Client: The surface this minibinder covers is made of helical stretches and a short loop, on a four helix bundle protein from the Bacteroidota/Chlorobiota group.

The target is: MSDLRDRTKRFALNVVHFCKTLPDTAECRVIRDQLLRSATSVGANYRAACHARSRKDFIAKLALVEEEADESQFWLELLDELDIGASDAGTELRNEAHQLASMIVASKKTARKNR

The starting binder is: DDEDDEDDEDDDDEEDDDELQVFRRIAFIGGKIVNAENNGGGTAEQLDKLEKELEDAKKWAKEELPDDEDEMKDLLEEIDDQLKTVRKLKKKAQ

This is the structural model for those sequences.
């Protein structure tokens, strides 16, 4: 099983590659920039959670990962509804963001129980 | 009036690195269990690894943490709950 650190990094990289294929229109540029920020933040905040120096910091970092994964789903949904980007690649990324969020919700729930 | 006053009263910054590492590991195992459940119950190899990690964490907690703390009790209960789930998934994989 891949380390979840590698999985969240891979998600960020796959979003970057997906965004490179998008047309350079004004509305697409706005959504693309937001998606790039949120997707790379998933990876960065997960890494920060792995190095958290307190239980409180750990839970706070997990909450950020969840928020950014959720936001990434939203931007990908907008692209899909606008028919922007390759449909299969966008669907795979949206599903991955959902899976990551689900895993982080479970991790956060477990951490809050044992705080 | 500061909404962050609980940060000054929290002693988790200076807790044993080993305790914090186990805390984080158990939380991440919670996510890995959900991942397995969402993906057909996981593989036998993945589930064996999770069970061993949980058994190691349980052994460590019993040896290193005082019995009479609520934190210890809550941690052991979570480990036992996760073990029950992993073992159930392993039976389904057979």
């Amino acid at each position: 099983m891949s380390d979840l650190r590698d999985r969240t990094k891979r998600f960020a990289l796959n979003v970057v590659h997906f965004c490179k294929t998008l047309p350079d229109t004004a509305e697409c540029r706005v959504i693309r920039d937001q998606l790039l920020r949120s997707a790379t933040s998933v990876g960065a905040n997960y890494r920060a959670a792995c190095h958290a120096r307190s239980r409180k910091d750990f839970i706070a970092k997990l909450a950020l990962v969840e928020e950014e994964a959720d936001e990434s789903q939203f931007w990908l949904e907008l692209l899909d509804e606008l028919d922007i980007g390759a449909s299969d690649a966008g669907t795979e990324l949206r599903n991955e963001a959902h899976q990551l969020a689900s895993m982080i919700v479970a991790s956060k729930k477990t951490a809050r129980k044992n705080r | 009036d500061d909404e962050d006053d609980e940060d000054d009263e929290d002693d988790d910054d200076e807790e044993d690195d080993d305790e914090l590492q186990v805390f984080r590991r158990i939380a991440f195992i919670g996510g890995k269990i959900v991942n397995a459940e969402n993906n057909g119950g996981g593989t036998a190899e993945q589930l064996d690894k999770l069970e061993k990690e949980l058994e190691d964490a349980k052994k460590w907690a019993k040896e290193e943490l005082p019995d009479d703390e609520d934190e210890m009790k809550d941690l052991l209960e979570e480990i036992d709950d996760q073990l029950k789930t992993v073992r159930k998934l392993k039976k389904k994989a057979q």

How do they fit together?

Consultant: The binder's first helix lies across the site. Its L20 rests on target R53, S54 and R55, while its F23, R24, A27 and F28 gather around target F58. From the third helix, binder E71 and E78 form salt bridges with target R55 and K113, respectively. All the structures and outcomes here are computational predictions, judged at the interface, rather than measurements.

Client: What does the first candidate, L20H+E78K, do?

Consultant: Computed binding goes down sharply. Binder H20 loses leucine's contact with target R53, touching F58 and hydrogen bonding to the R55 backbone instead. Binder K78 gives up the bridge to target K113 and sits near the positive R55. Charge repulsion is a plausible cost, though either substitution could be responsible.

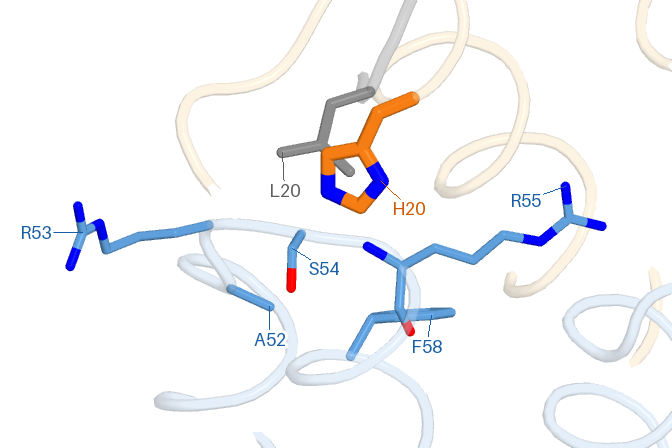
L20H is shown near target R53, S54, R55 and F58, with the old side chain gray, the new one orange and target residues blue. Dashes in these pictures mark polar contacts in a single prediction; the text follows the consensus of the predictions, so the two can differ.

Client: And F23Y+E71V?

Consultant: The modelled interaction gets much weaker. Binder F23 nestles among target R55, F58, A111 and N114, whereas tyrosine keeps only R55, to which it hydrogen bonds. The hydroxyl may suit that partly nonpolar niche poorly. Binder V71 also drops the salt bridge to R55, so the causes cannot be separated.

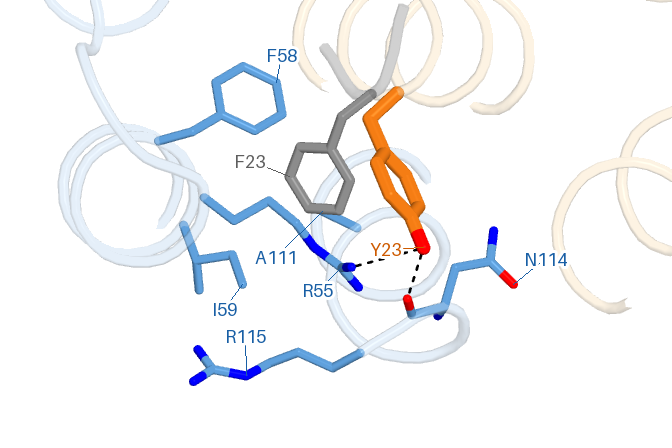
F23Y is shown among target R55, F58, A111 and N114.

Client: How does R24K+Q46D fare?

Consultant: It is superior by the score and becomes the running best. Binder K24 keeps arginine's hydrogen bonds to the backbone of target C50 and A52, and still leans on F58, though no longer on C50. In the second helix, binder D46 largely withdraws from target M1. These contacts do not explain the gain.

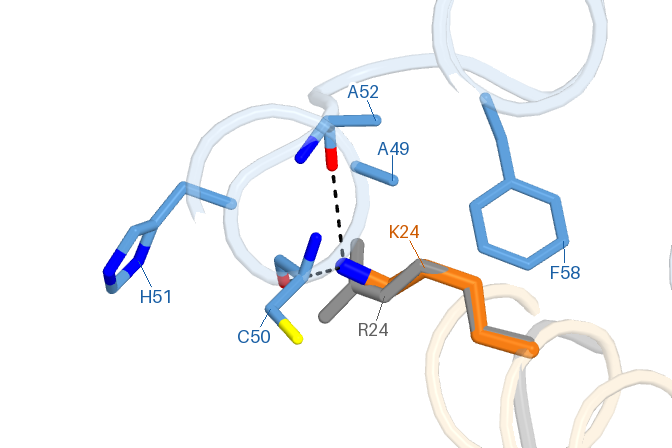
R24K appears beside target C50, A52 and F58.

Client: With those substitutions carried forward, what about N35G+E53M?

Consultant: Computed binding is essentially unchanged, so neither is kept. Glycine at binder position 35 gives up most of the contact with target M103, and position 53, in the second helix, has no lasting contact either way. The asparagine side chain seems dispensable.

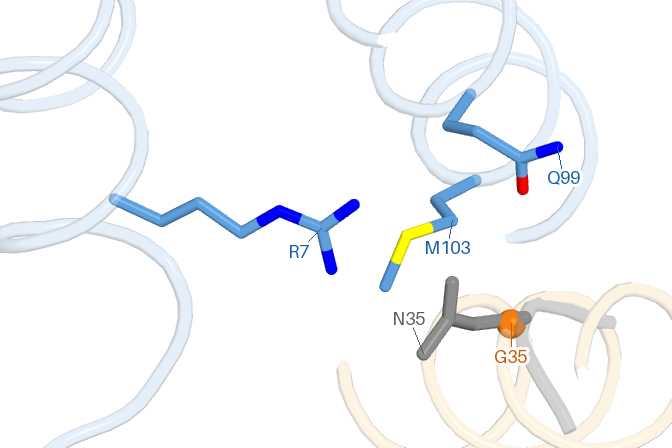
N35G is drawn with target R7, Q99 and M103.

Client: What comes of E78Y+Q82E?

Consultant: The predicted effect is strongly negative. Binder Y78 lies against target T110 and K113 and hydrogen bonds to T110, but a neutral ring cannot replace the salt bridge. Binder position 82, a turn further along, only grazes T110 before and after. The lost charge pair is the likelier explanation.

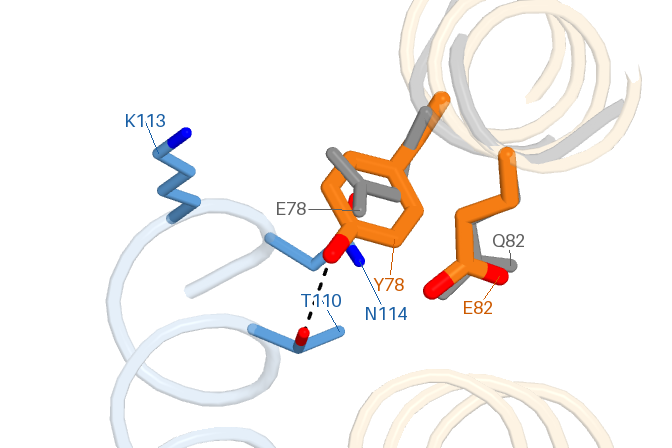
E78Y+Q82E is shown with target T110, K113 and N114.

Client: And N38Q+E78A?

Consultant: Computed binding goes down. Binder A78 is short and uncharged, losing target K113 and T110 and only brushing N114. Binder Q38 merely skims target Q99 and S102, apparently offering little in exchange.

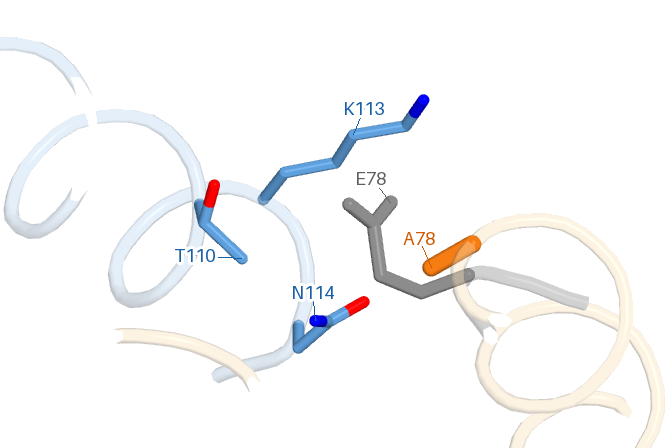
E78A appears opposite target T110, K113 and N114.

Client: What happens with G30W+E78D?

Consultant: This candidate is far inferior by the score. Binder W30 adds packing against target A106 and T110, and D78 retains the bridge to K113. However, the shorter acid no longer rests on T110, and binder G31 loses its backbone hydrogen bond to target S107. The bulky tryptophan may disturb the fit of the helices, aspartate may lack reach, or both.

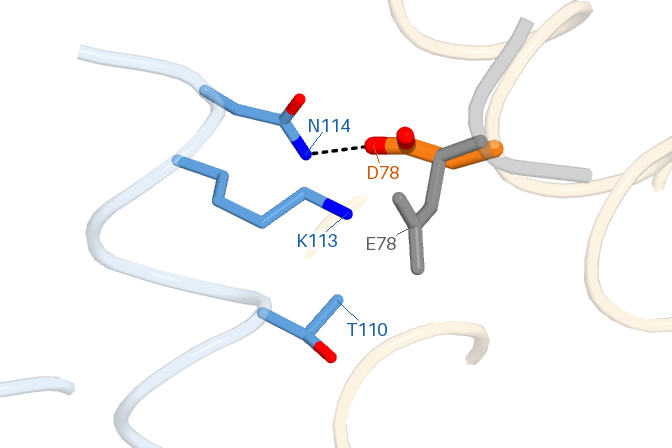
E78D is drawn beside target T110, K113 and N114.

Client: How about K24L+F28Y?

Consultant: The modelled interaction gets far weaker, and the binder cannot be placed reliably, so there are no new contacts to interpret. Leucine cannot donate the side-chain hydrogen bonds that binder K24 gives the backbone of target C50 and A52. Tyrosine adds a hydroxyl where binder F28 meets target Y46, C50 and F58. Either might upset the fit.

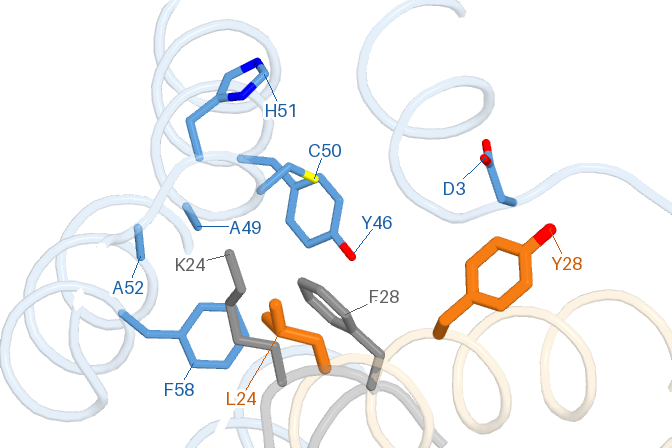
K24L+F28Y is shown with target Y46, C50, A52 and F58.

Client: What does L20R+E71L give?

Consultant: A large drop in computed binding, again with an uncertain placement. Arginine puts a positive charge where binder L20 lay against target R53 and R55, while L71 removes an acid near R55. An electrostatic mismatch is a reasonable guess, without a dependable structure to support it.

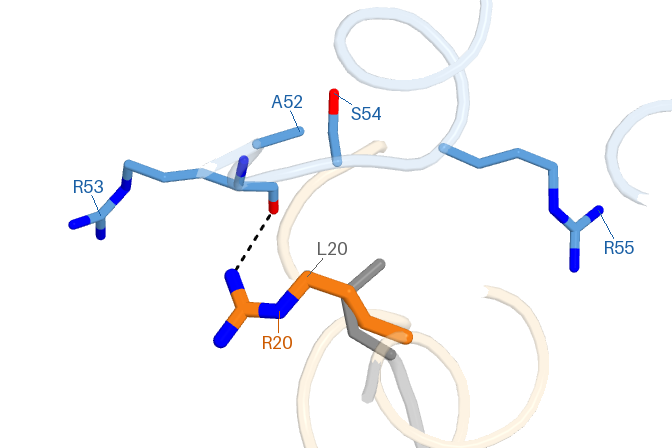
L20R appears with target R53, S54 and R55.

Client: And D12A+L20M?

Consultant: The predicted effect is about neutral, and the running best stays. Binder M20 preserves leucine's contacts with target R53, S54 and R55 and also reaches F58, so a flexible nonpolar chain seems an adequate stand-in. Position 12, in the binder's acidic leading loop, makes no stable contact as either residue.

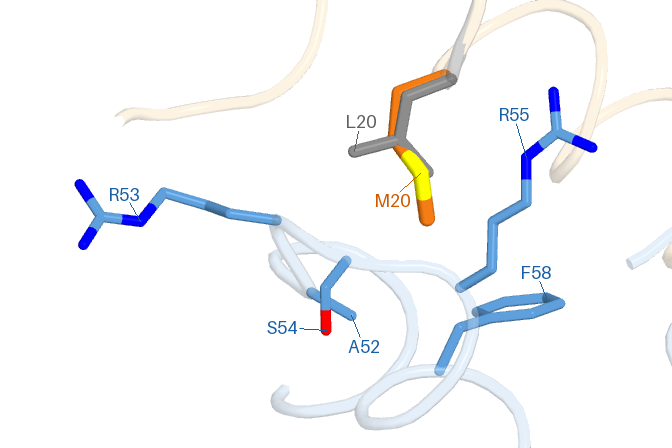
L20M is drawn against target R53, S54, R55 and F58.

Client: Where does G30A+N35G land?

Consultant: Computed binding goes up, making this the running best. Glycine at binder position 30 hardly reached target A106 and T110, but alanine's methyl group settles against both. G35 mostly lets go of target M103, which binder V34 now touches, and binder N38 gains a hydrogen bond to target Q99. Since N35G changed little alongside E53M, A30 is the likelier contributor, perhaps by filling a small gap and steadying the helix, although the two may cooperate.

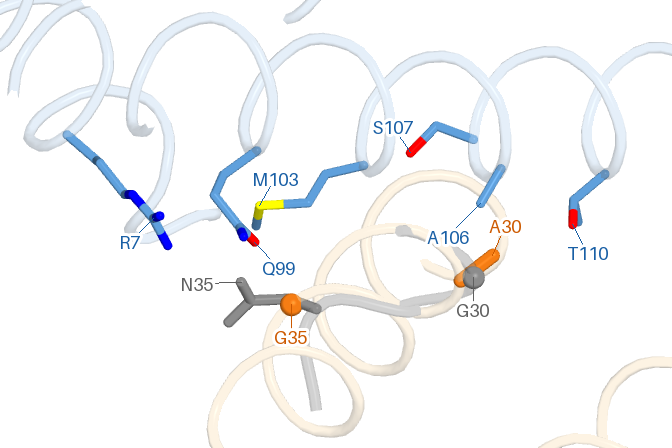
G30A+N35G is shown facing target Q99, M103, A106 and T110.

Client: Building on that, what does D2Q+F28V do?

Consultant: The modelled interaction stays about as strong, and the pair is set aside. Binder F28 contacts target M1, Y46, C50 and F58, while the smaller valine only skirts that area. Binder position 2 has no settled contact, and E19 picks up a salt bridge to target R55. The ring appears less necessary than its contacts suggest.

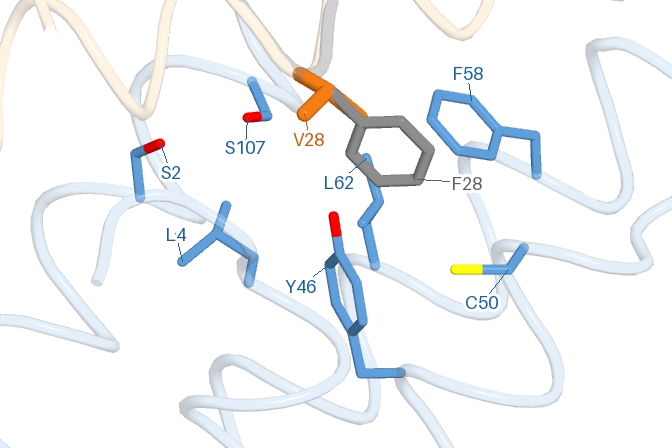
F28V appears near target L4, Y46, C50 and F58.

Client: What about L20M+K32Y?

Consultant: It is roughly level with the running best by the score. Binder M20 covers the same target residues as leucine. Binder Y32 rests on target M1, which lysine scarcely reached, while A30 loses its packing against target A106. The exchange brings no evident benefit.

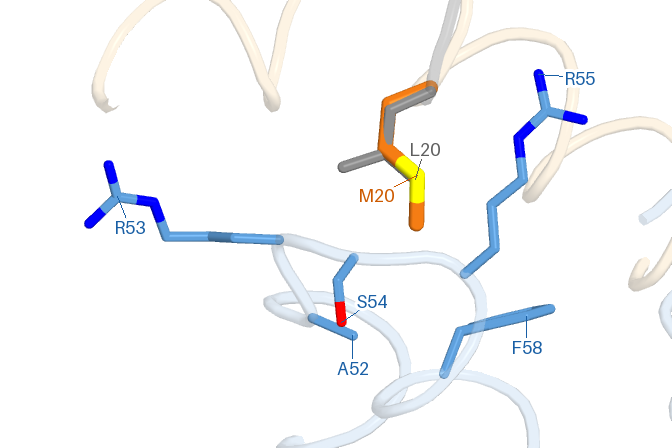
L20M is shown alongside target R53, S54 and R55.

Client: And L20A+E78N?

Consultant: The predicted effect is negative. Binder A20 retains only target S54, and the neutral N78 loses the K113 bridge and hardly meets T110. The binder shifts, and its F23 comes away from target F58, A111 and N114. Trimming both side chains may remove supports that keep that ring seated.

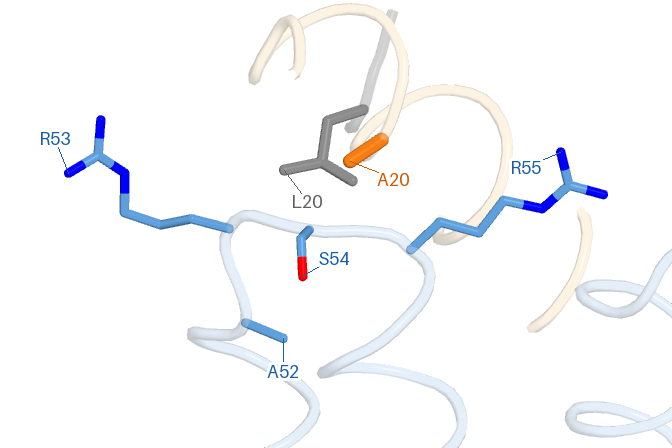
L20A is drawn with target R53, S54 and R55.

Client: How does F28Q+E78L compare?

Consultant: Computed binding goes down steeply. Binder Q28 trades the ring's packing for a hydrogen bond to target Y46. Binder L78 still touches target T110 but loses the hydrogen bond to it, the contact with N114 and the bridge to K113. Valine's tolerance at 28 points toward E78L, though a polar residue at 28 could carry its own cost.

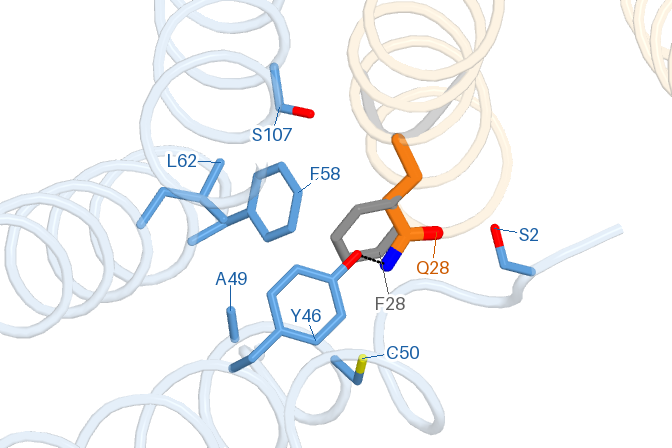
F28Q appears among target Y46, C50 and F58.

Client: What is the result for D8P+L20M?

Consultant: There is no appreciable change in computed binding. Binder position 8 lies in the leading loop and engages the target neither before nor after. M20 holds leucine's contacts and adds target F58, while binder A30 and N38 slip away from target A106 and Q99, respectively. Methionine again looks tolerated.

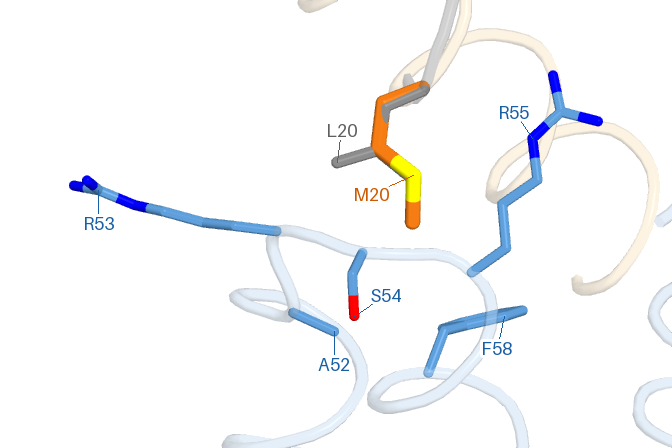
L20M is shown next to target R53, S54, R55 and F58.

Client: And D4S+E9D?

Consultant: The modelled interaction is much the same, so the running best stands. Neither of these binder loop positions holds a contact with the target, before or after, which fits the lack of effect.

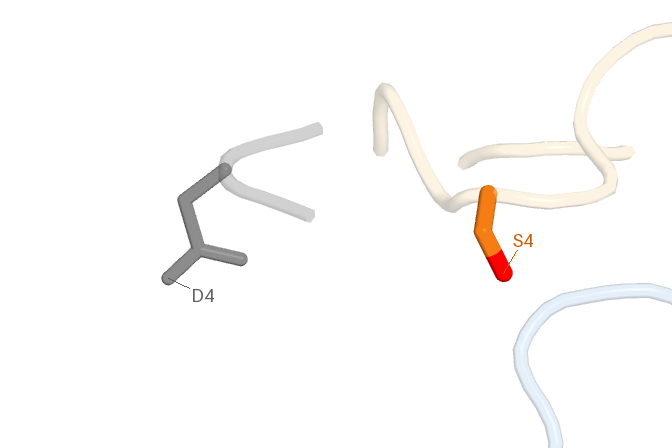
D4S is shown with the old binder laid onto the new pose and no target residue near enough to draw.

Client: What does L75A+E78L do?

Consultant: It is markedly inferior by the score. In the third helix, binder A75 gives up leucine's faint contact with target N114. Binder L78 lies against target T110 and K113 but can form neither glutamate's hydrogen bond nor its salt bridge. Nonpolar contact alone seems a poor replacement here.

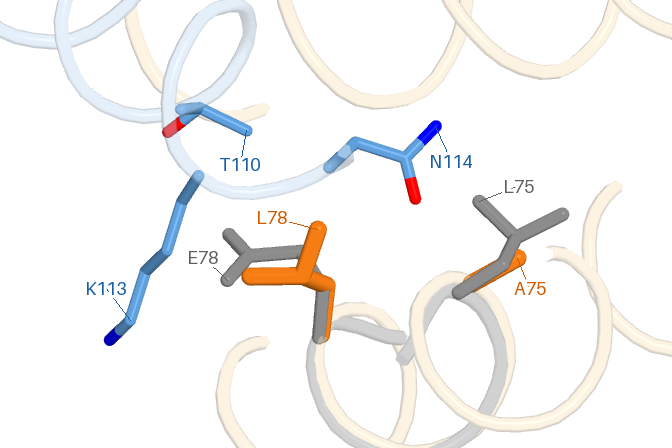
L75A+E78L is drawn with target T110, K113 and N114.

Client: Which design is best overall?

Consultant: The one carrying R24K+G30A+N35G+Q46D. Its computed binding is above that of the start, and its interface is predicted with confidence.

Its sequence is: DDEDDEDDEDDDDEEDDDELQVFKRIAFIAGKIVGAENNGGGTAEDLDKLEKELEDAKKWAKEELPDDEDEMKDLLEEIDDQLKTVRKLKKKAQ

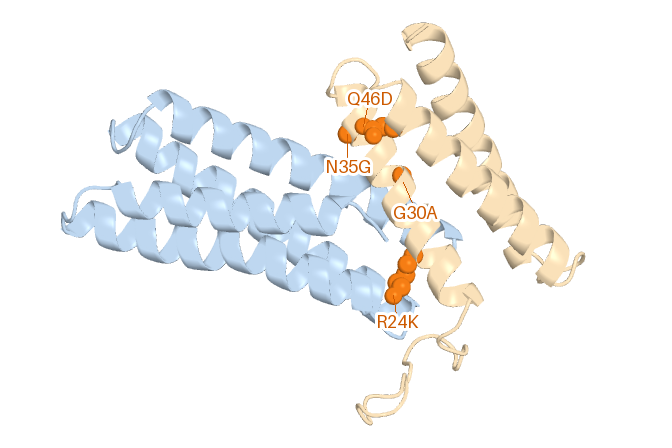
The whole final complex shows the target in pale blue and the binder in pale orange, with side chains that differ from the start as orange spheres.

Client: So what does this target want from a binder?

Consultant: The predictions most consistently favor glutamate at binder position 78, with the charge to pair with target K113 and the length to lie along T110 and N114. Every candidate replacing it does worse, even with aspartate, although each also carries another substitution.

Along the binder's first helix, they favor leucine or methionine at 20 against target R53 to R55, phenylalanine at 23 beside target F58, and lysine at 24, which like the original arginine donates hydrogen bonds to the target backbone. Small residues at binder 27, 30 and 31 sit close to the target helix bearing A106, S107 and T110, with alanine at 30 in the best design. Binder position 28 accepts phenylalanine or valine, 35 can be glycine, and the tested positions in the leading loop matter little.

With the caution that these substitutions come in pairs, the predictions argue against histidine, arginine or alanine at binder 20, tyrosine at 23, leucine at 24, tyrosine or glutamine at 28, tryptophan at 30, and nonpolar replacements for the acids at 71 and 78, which face the target's positive R55 and K113.